Researcher: The site on ZapA, a cell division protein from Sphingomonadales, is largely helical, with hydrophobic side chains running between charged ones. How does a binder cover the greasy surface while accommodating the charges beside it?

The target is: MAEVTLSVGGYHYKLACRDGEEAHLQRLGEMVNAKAVEARSAVGNASEVRQLLLSALLFADETLERSQGDAPVAAPAIPEQLTAALERLADRIELIATRVENLNQHP

The starting 77-residue minibinder is: SREYQRLLRIRAELIRSTGESLEEAKRLAAEVAAKPNTPELRQAQRELDEKGRELGELRRIHKHNVRVGELAQAVAN

A model of the two together, with the target as the first chain:
């Protein structure tokens, strides 16, 4: 009989497990923590229970999307990184547009 | 949270304005196509096609984050 401690959303949970199952449970805990981090980003200062509920809803939503044939979204970008990516994309498009304008005027 | 919702609104506007800029650039490139098709024009068109694909991927990620925000609102209320 072994024990693992999972870190989920800043909380620690001790679980008993069979010998040799520790790595599997740690991997599952990491997956749940990723959802809990996403949940905390979206809801802010939520109670531990509501954070876990939202994490469970995110998994349920993914399960429904997969049962309907939708491709799951790759690991979501951190919100700040998505905004920066959109700003960089807009800047690159403006540079290309300027180049095309120059081709139109100065072939 | 309110910061999360603020970021969703900023991203929606960026996606809209970036899409408009992309379509304007594509329209301009099409107008130039009445001239001899140069290597520079072909490269710009390829780059615009790639940026369109990138915008589509970012919009898909944004739609996911909008859904997360909707579920978070339901949990908070």
């Amino acid at each position: 009989m072994a024990e693992v401690t999972l870190s989920v959303g800043g909380y620690h949970y001790k679980l008993a497990c069979r010998d040799g199952e520790e790595a599997h449970l740690q991997r599952l805990g990491e997956m749940v923590n990723a959802k809990a981090v996403e949940a905390r980003s979206a809801v802010g200062n939520a109670s531990e229970v509501r954070q876990l509920l939202l994490s469970a809803l995110l998994f349920a939503d993914e399960t429904l999307e997969r049962s309907q044939g939708d491709a799951p979204v790759a690991a979501p970008a951190i919100p700040e990184q998505l905004t920066a990516a959109l700003e960089r994309l807009a800047d690159r498009i403006e540079l290309i547009a300027t180049r095309v304008e120059n081709l139109n005027q100065h072939p | 949270s309110r910061e999360y919702q603020r970021l969703l609104r900023i991203r929606a506007e960026l996606i809209r304005s970036t899409g408009e800029s992309l379509e304007e650039a594509k329209r301009l490139a099409a107008e130039v196509a009445a001239k001899p098709n140069t290597p520079e024009l072909r490269q710009a068109q390829r780059e615009l096609d790639e940026k369109g694909r990138e915008l589509g991927e970012l919009r898909r990620i944004h739609k996911h984050n909008v859904r997360v925000g909707e579920l978070a609102q339901a949990v908070a209320n």

Modeller: We can compare each mutant with the working design, the best one so far. The structures, and every verdict on whether binding rises, falls or holds, are computed rather than measured. Edited residues are always the binder's, and the partners they touch are ZapA's.

Researcher: In the binder's first helix, L14 touches L86 and E87, and L28 touches V100 and E101. Is L14W+L28H beneficial, detrimental or neutral?

Modeller: Neutral, as predicted, so it is not kept. W14 also reaches A90 and H28 hydrogen-bonds to E101, but binder R11 loses its bond to T83, perhaps offsetting those gains.

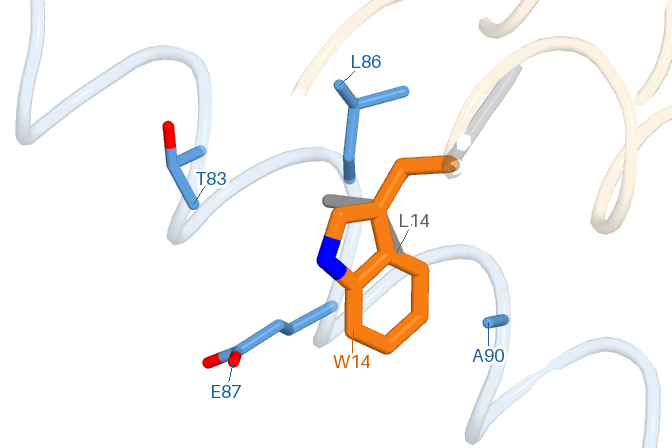
L14W near T83, L86, E87 and A90, with the old side chain gray, the new one orange and target residues blue. Dashes in these pictures mark polar contacts in a single prediction; only those that persist from model to model count as bonds in the text.

Researcher: R11 bonds to T83 and the P79 backbone. In the second helix, E40 touches L103, R67 pairs with D61, and L71 grazes the patch around L57. Is R11I+E40N+R67G+L71W a good idea for binding?

Modeller: A bad idea; predicted binding drops. W71 rests on L57 and D61 and N40 keeps L103, but the bonds from position 11, the D61 salt bridge and binder H64's bond to E38 disappear. Those polar losses probably matter, though no single edit can be blamed.

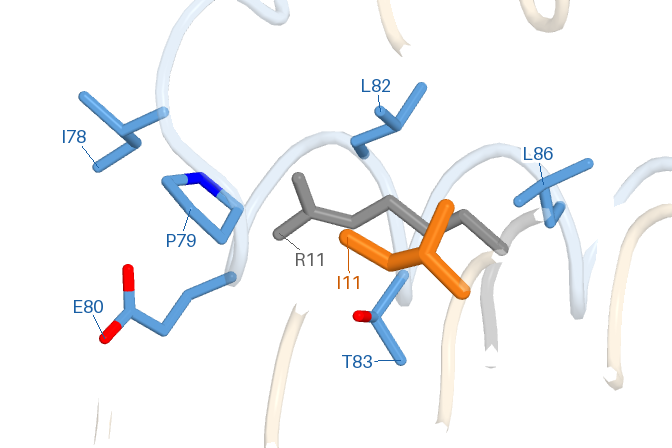
R11I beside target P79, L82, T83 and L86.

Researcher: E47 touches I96 and pairs with R99, while L71 makes only glancing contact. Does E47D+L71I help, hurt or neither?

Modeller: Neither, in the prediction. D47 keeps both partners, and I71 settles against target L57, L58 and D61. Binder A72 and V75 lose some packing, which may cancel the gain.

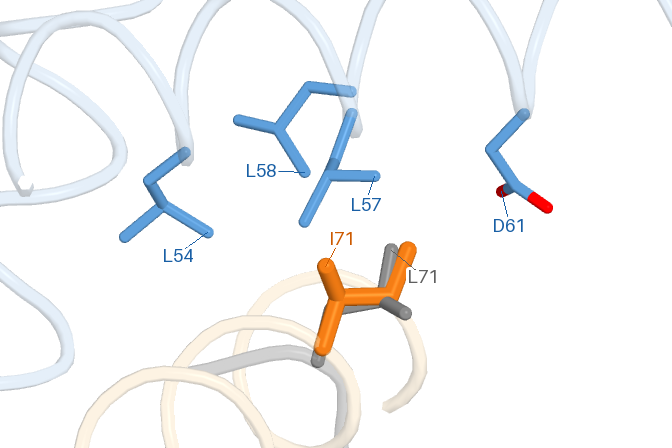
L71I beside target L54, L57, L58 and D61.

Researcher: K51 lies against L89, I93 and I96, close to R92. Is K51A predicted to improve on the working design?

Modeller: Yes, an improvement, and it becomes the working design. A51 touches only I93, so removing a positive charge beside R92 probably outweighs the lost packing.

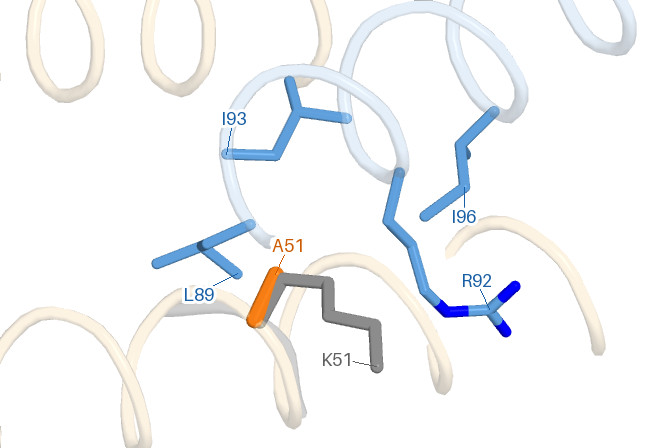
K51A beside target L89, R92, I93 and I96.

Researcher: L41 touches L103, and binder L58 touches L82, A85 and L86. Does L41V+L58E make a weaker binder?

Modeller: Not weaker, just equivalent in the model, and not carried forward. V41 only skims L103 and E58 retains just L86. New packing from binder L7 and L14 may compensate.

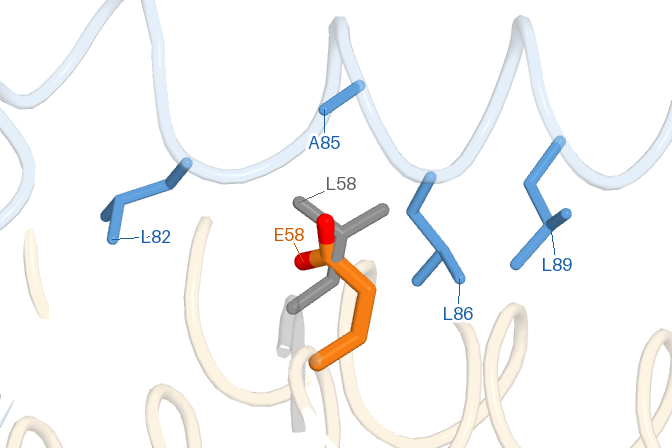
L58E beside target L82, A85, L86 and L89.

Researcher: A25 sits against A97, and L71 still grazes its patch. Would A25G+L71Y strengthen the grip?

Modeller: No, predicted binding stays roughly where it is. Y71 hydrogen-bonds to D61, while G25 loses A97 and binder A29 loses V100, plausibly an even trade.

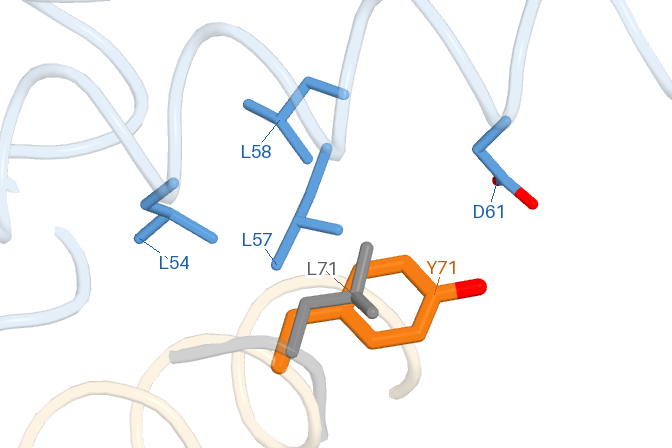
L71Y beside target L54, L57, L58 and D61.

Researcher: Besides its two hydrogen bonds, R11 lies along P79, L82 and L86. A76 hardly reaches V43. Which label fits R11N+A76M?

Modeller: Beneficial, by the prediction, and both edits are kept. N11 preserves the bonds to T83 and the P79 backbone, and M76 covers V43 and A46. A shorter polar side chain may cost less to hold still, and methionine adds hydrophobic contact, but their shares cannot be separated.

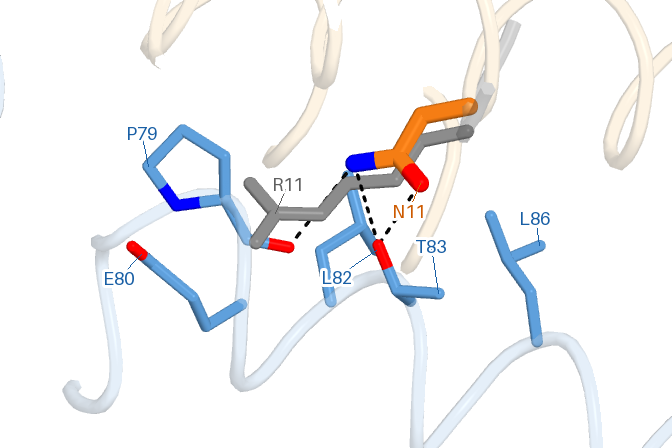
R11N beside target P79, L82, T83 and L86.

Researcher: S21 grazes I93, L48 touches I96, E54 touches L89 and pairs with R92, and binder L58 covers L82, A85 and L86. Is S21R+L48V+E54D+L58D a good idea or a bad one?

Modeller: A good idea; computed affinity rises, and all four join the working design. R21 forms a salt bridge with E94, D54 keeps both partners, D58 retains L82 and L86, and V48 nearly lets go of I96. The new bridge is a plausible contributor, though this mutant does not isolate it.

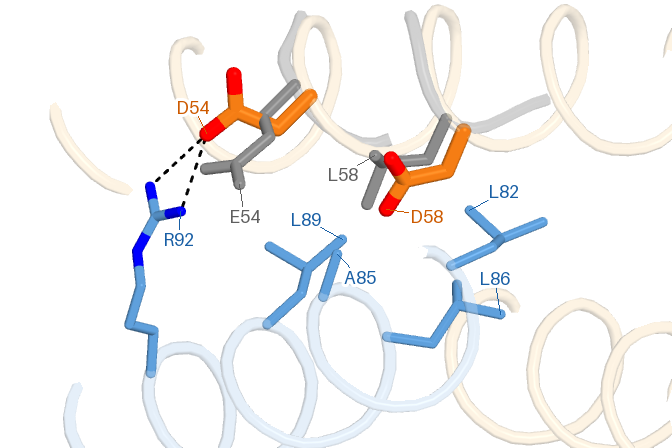
L58D and E54D beside target L82, A85, L86, L89 and R92.

Researcher: I15 touches L86, and D58 touches L82 and L86. How does I15L+D58L rate?

Modeller: Neutral in the model, so the working design stands. L15 keeps L86, and the restored leucine adds A85 and L89. The contacts do not explain why that extra packing brings no gain.

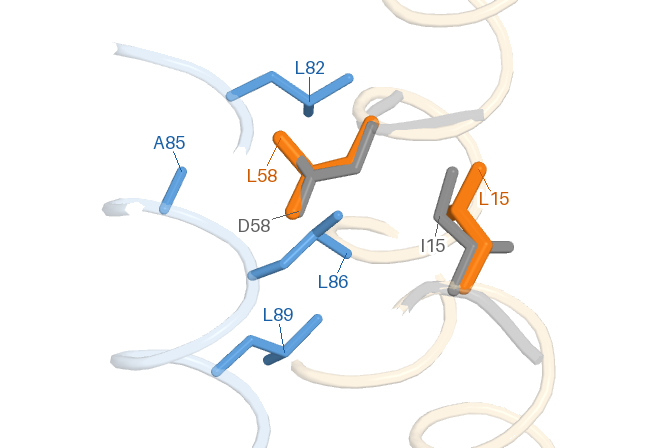
D58L and I15L beside target L82, A85, L86 and L89.

Researcher: E40 touches L103, while H64 hydrogen-bonds to E38 and leans on V73. Is E40L+H64D predicted to be an improvement?

Modeller: No, a large step backward. L40 still touches L103, but D64 has no stable partner. An acid probably both forfeits the hydrogen bond and repels E38, although two edits are involved.

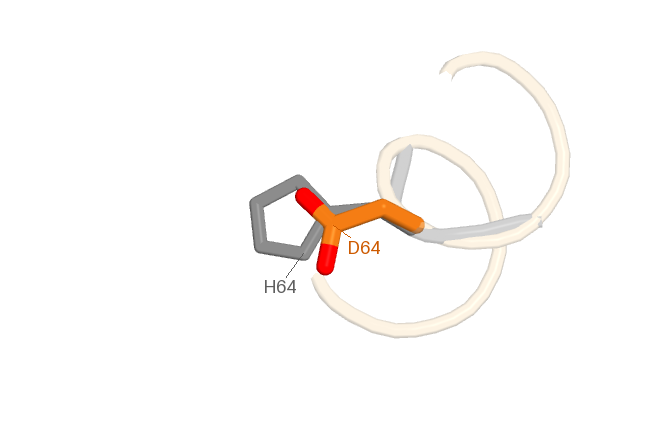
H64D, with the old binder laid onto the new pose and no target residue close enough to draw.

Researcher: Does H64I alone, replacing that same partner of E38 and V73, make a weaker binder?

Modeller: Yes, a far weaker one by the prediction. I64 touches V73 and A77 but cannot bond to E38, and binder I61 loses V73. This isolates position 64 and suggests that hydrophobic contact cannot replace histidine's polar link.

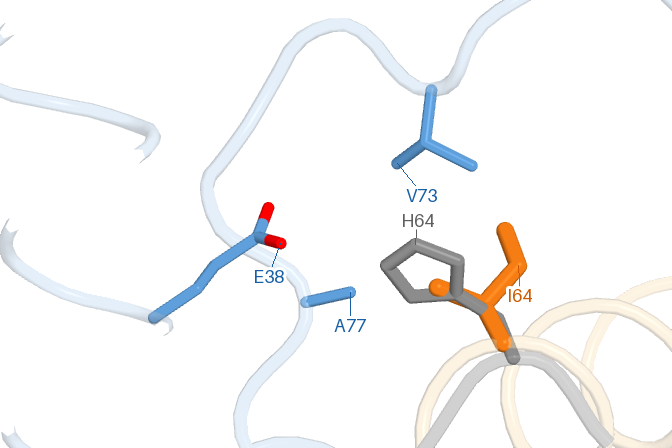
H64I beside target E38, V73 and A77.

Researcher: L28 touches V100 and E101, and A44 just brushes I96 and V100. Would L28W+A44F strengthen the grip?

Modeller: No, modelled binding stays about level. W28 adds N104, including a backbone hydrogen bond, and F44 rests on I96 and V100. Binder V32 loses N104 and E40 loses L103, so the rings may mostly redistribute contact.

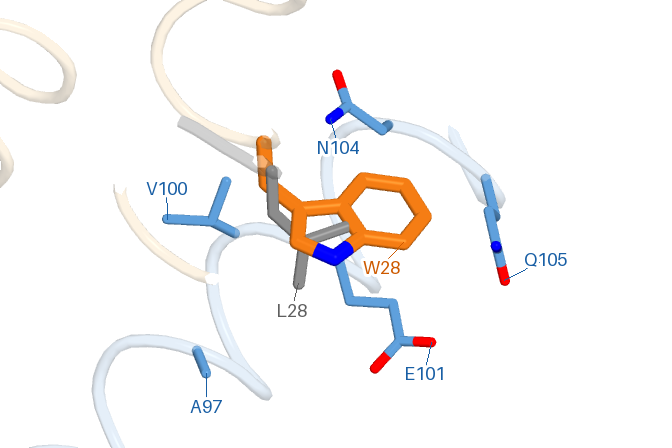
L28W beside target A97, V100, E101 and N104.

Researcher: V75 nestles against R50, L53 and L54, and its backbone bonds to R50. Is V75Q beneficial, detrimental or neutral?

Modeller: Detrimental, as computed. Q75 keeps those neighbours and bonds to the R50 backbone, but binder M76 loses A46. A longer polar side chain may suit this leucine patch poorly and unsettle the adjacent methionine.

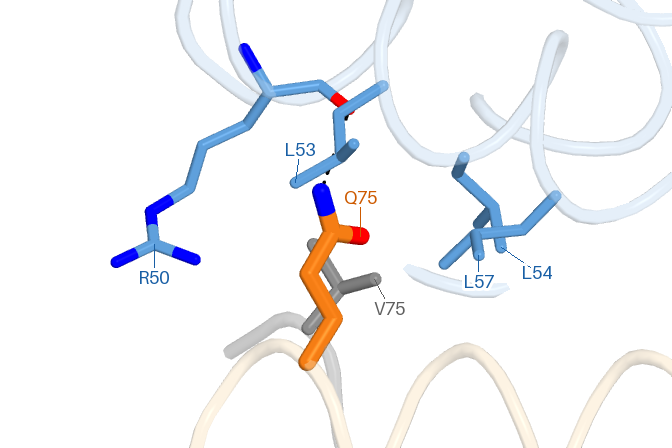
V75Q beside target R50, L53, L54 and L57.

Researcher: A51 touches only I93. Is A51L a good idea or a bad one?

Modeller: Neither, really. Predicted binding holds steady, and alanine stays. L51 reaches L89, R92, I93 and I96, while binder L28 and D54 lose some packing. Since bulk is tolerated, lysine's drawback here is probably its charge.

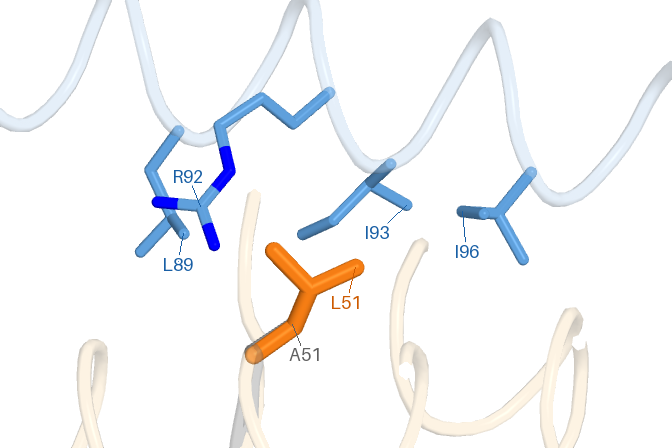
A51L beside target L89, R92, I93 and I96.

Researcher: Back at V75, against R50, L53 and L54, does V75E help, hurt or neither?

Modeller: It hurts predicted binding. E75 gains a salt bridge with R50 but loses L54 and the backbone bond, and binder M76 again leaves A46. The charge pair apparently cannot repay the loss of valine's compact hydrophobic fit.

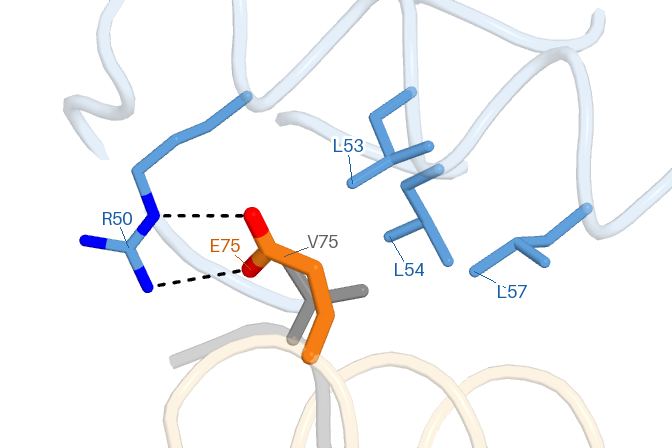
V75E beside target R50, L53, L54 and L57.

Researcher: L14 now touches T83 and L86, and V68 touches target L58. Is L14Q+V68T predicted to improve on the working design?

Modeller: Yes, an improvement, and both edits are kept. Each holds its packing, and Q14 adds a hydrogen bond to the T83 backbone. That bond may help, but binder N11 loses its P79 bond and some packing, so the contacts explain the gain only partly.

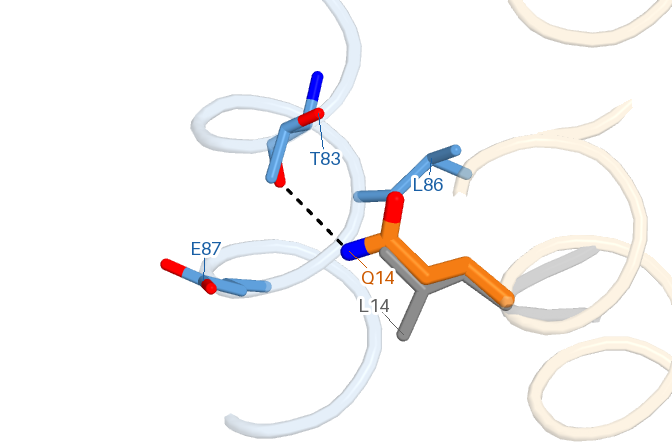
L14Q beside target T83, L86 and E87.

Researcher: L7 touches P79, while R60 bonds to the A71 backbone and rests on V73. Does L7M+R60Q weaken the binder?

Modeller: Yes, it is predicted to be weaker. M7 adds E80 and binder N11 regains its P79 bond, but Q60 loses A71 and scarcely reaches V73. Releasing that target loop is the likelier cause, though neither edit appears alone.

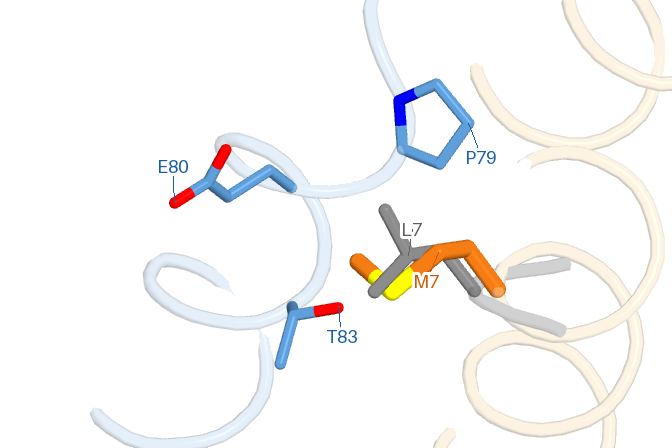
L7M beside target P79, E80 and T83.

Researcher: A25 now only grazes I93 and A97, and H64 holds E38 and V73. Would A25R+H64N strengthen the grip?

Modeller: No, it greatly weakens the modelled grip. R25 pairs with E94 and touches A97, but N64 loses E38 and only skims V73, while binder R60 loses its bond to A71. As in the other mutants at 64, losing histidine is the probable cause, even with a polar replacement.

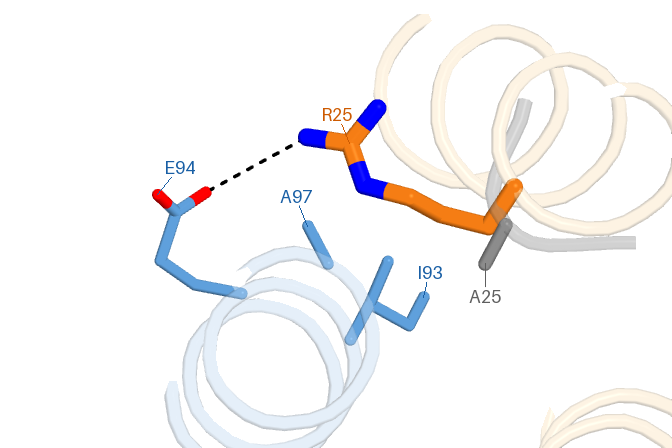
A25R beside target I93, E94 and A97.

Researcher: Q14 touches T83 and L86 and bonds to the T83 backbone, and D58 touches L82 and L86. Which label fits Q14E+D58E?

Modeller: Neutral, by the prediction, so neither is kept. Both retain their packing, but E14 loses the hydrogen bond and sits near the like-charged E87. That suggests the bond from Q14 is not decisive by itself.

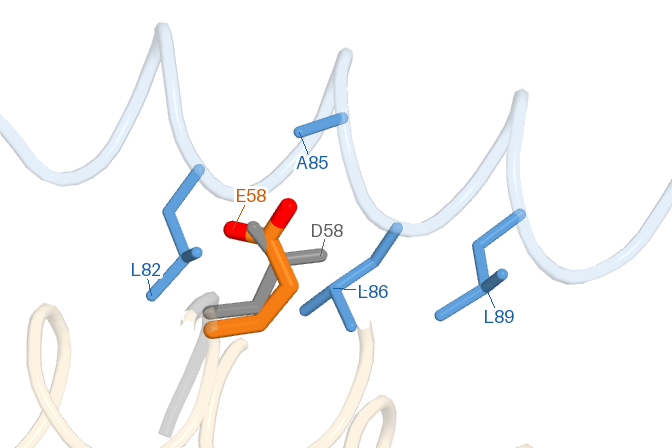
D58E beside target L82, A85, L86 and L89.

Researcher: Which design comes out best overall?

Modeller: The one carrying R11N+L14Q+S21R+L48V+K51A+E54D+L58D+V68T+A76M. It is predicted to bind far better than the start, with a confidently modelled interface.

Its sequence is: SREYQRLLRINAEQIRSTGERLEEAKRLAAEVAAKPNTPELRQAQREVDEAGRDLGEDRRIHKHNVRTGELAQAVMN

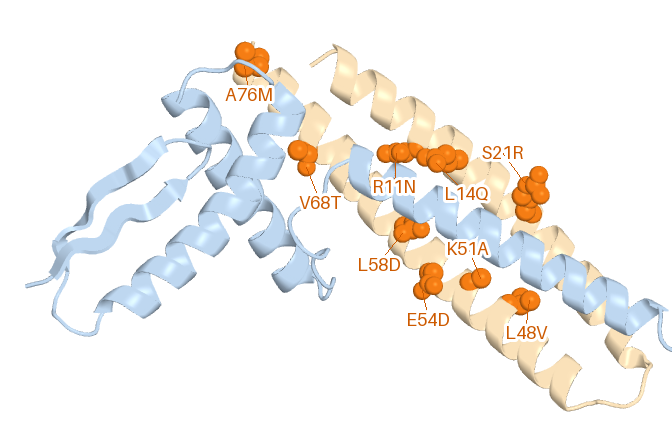
The final complex, with the target pale blue, the binder pale orange and side chains that differ from the start as orange spheres.

Researcher: What does this target want from a binder?

Modeller: The predictions most clearly favor histidine at binder position 64, bonded to E38 and resting on V73, and compact, hydrophobic valine at 75. They favor an uncharged residue at 51, beside target R92. With less certainty, because the edits come in groups, they favor arginines at 21, 60 and 67 for E94, the A71 backbone and D61 respectively, amides at 11 and 14 near T83, and methionine at 76 over V43 and A46. Binder I15, L22, L28 and L55 cover the target's hydrophobic stripe, while acids at 47 and 54 pair with R99 and R92.

They disfavor replacing H64, putting a long polar side chain at 75 or lysine at 51, and stripping away polar links. Extra bulk at 14, 28, 44 or 71 brings no predicted gain in these mutants, and position 58 tolerates leucine or an acid. On this surface, the predictions reward well-matched polar partners more than added contact alone.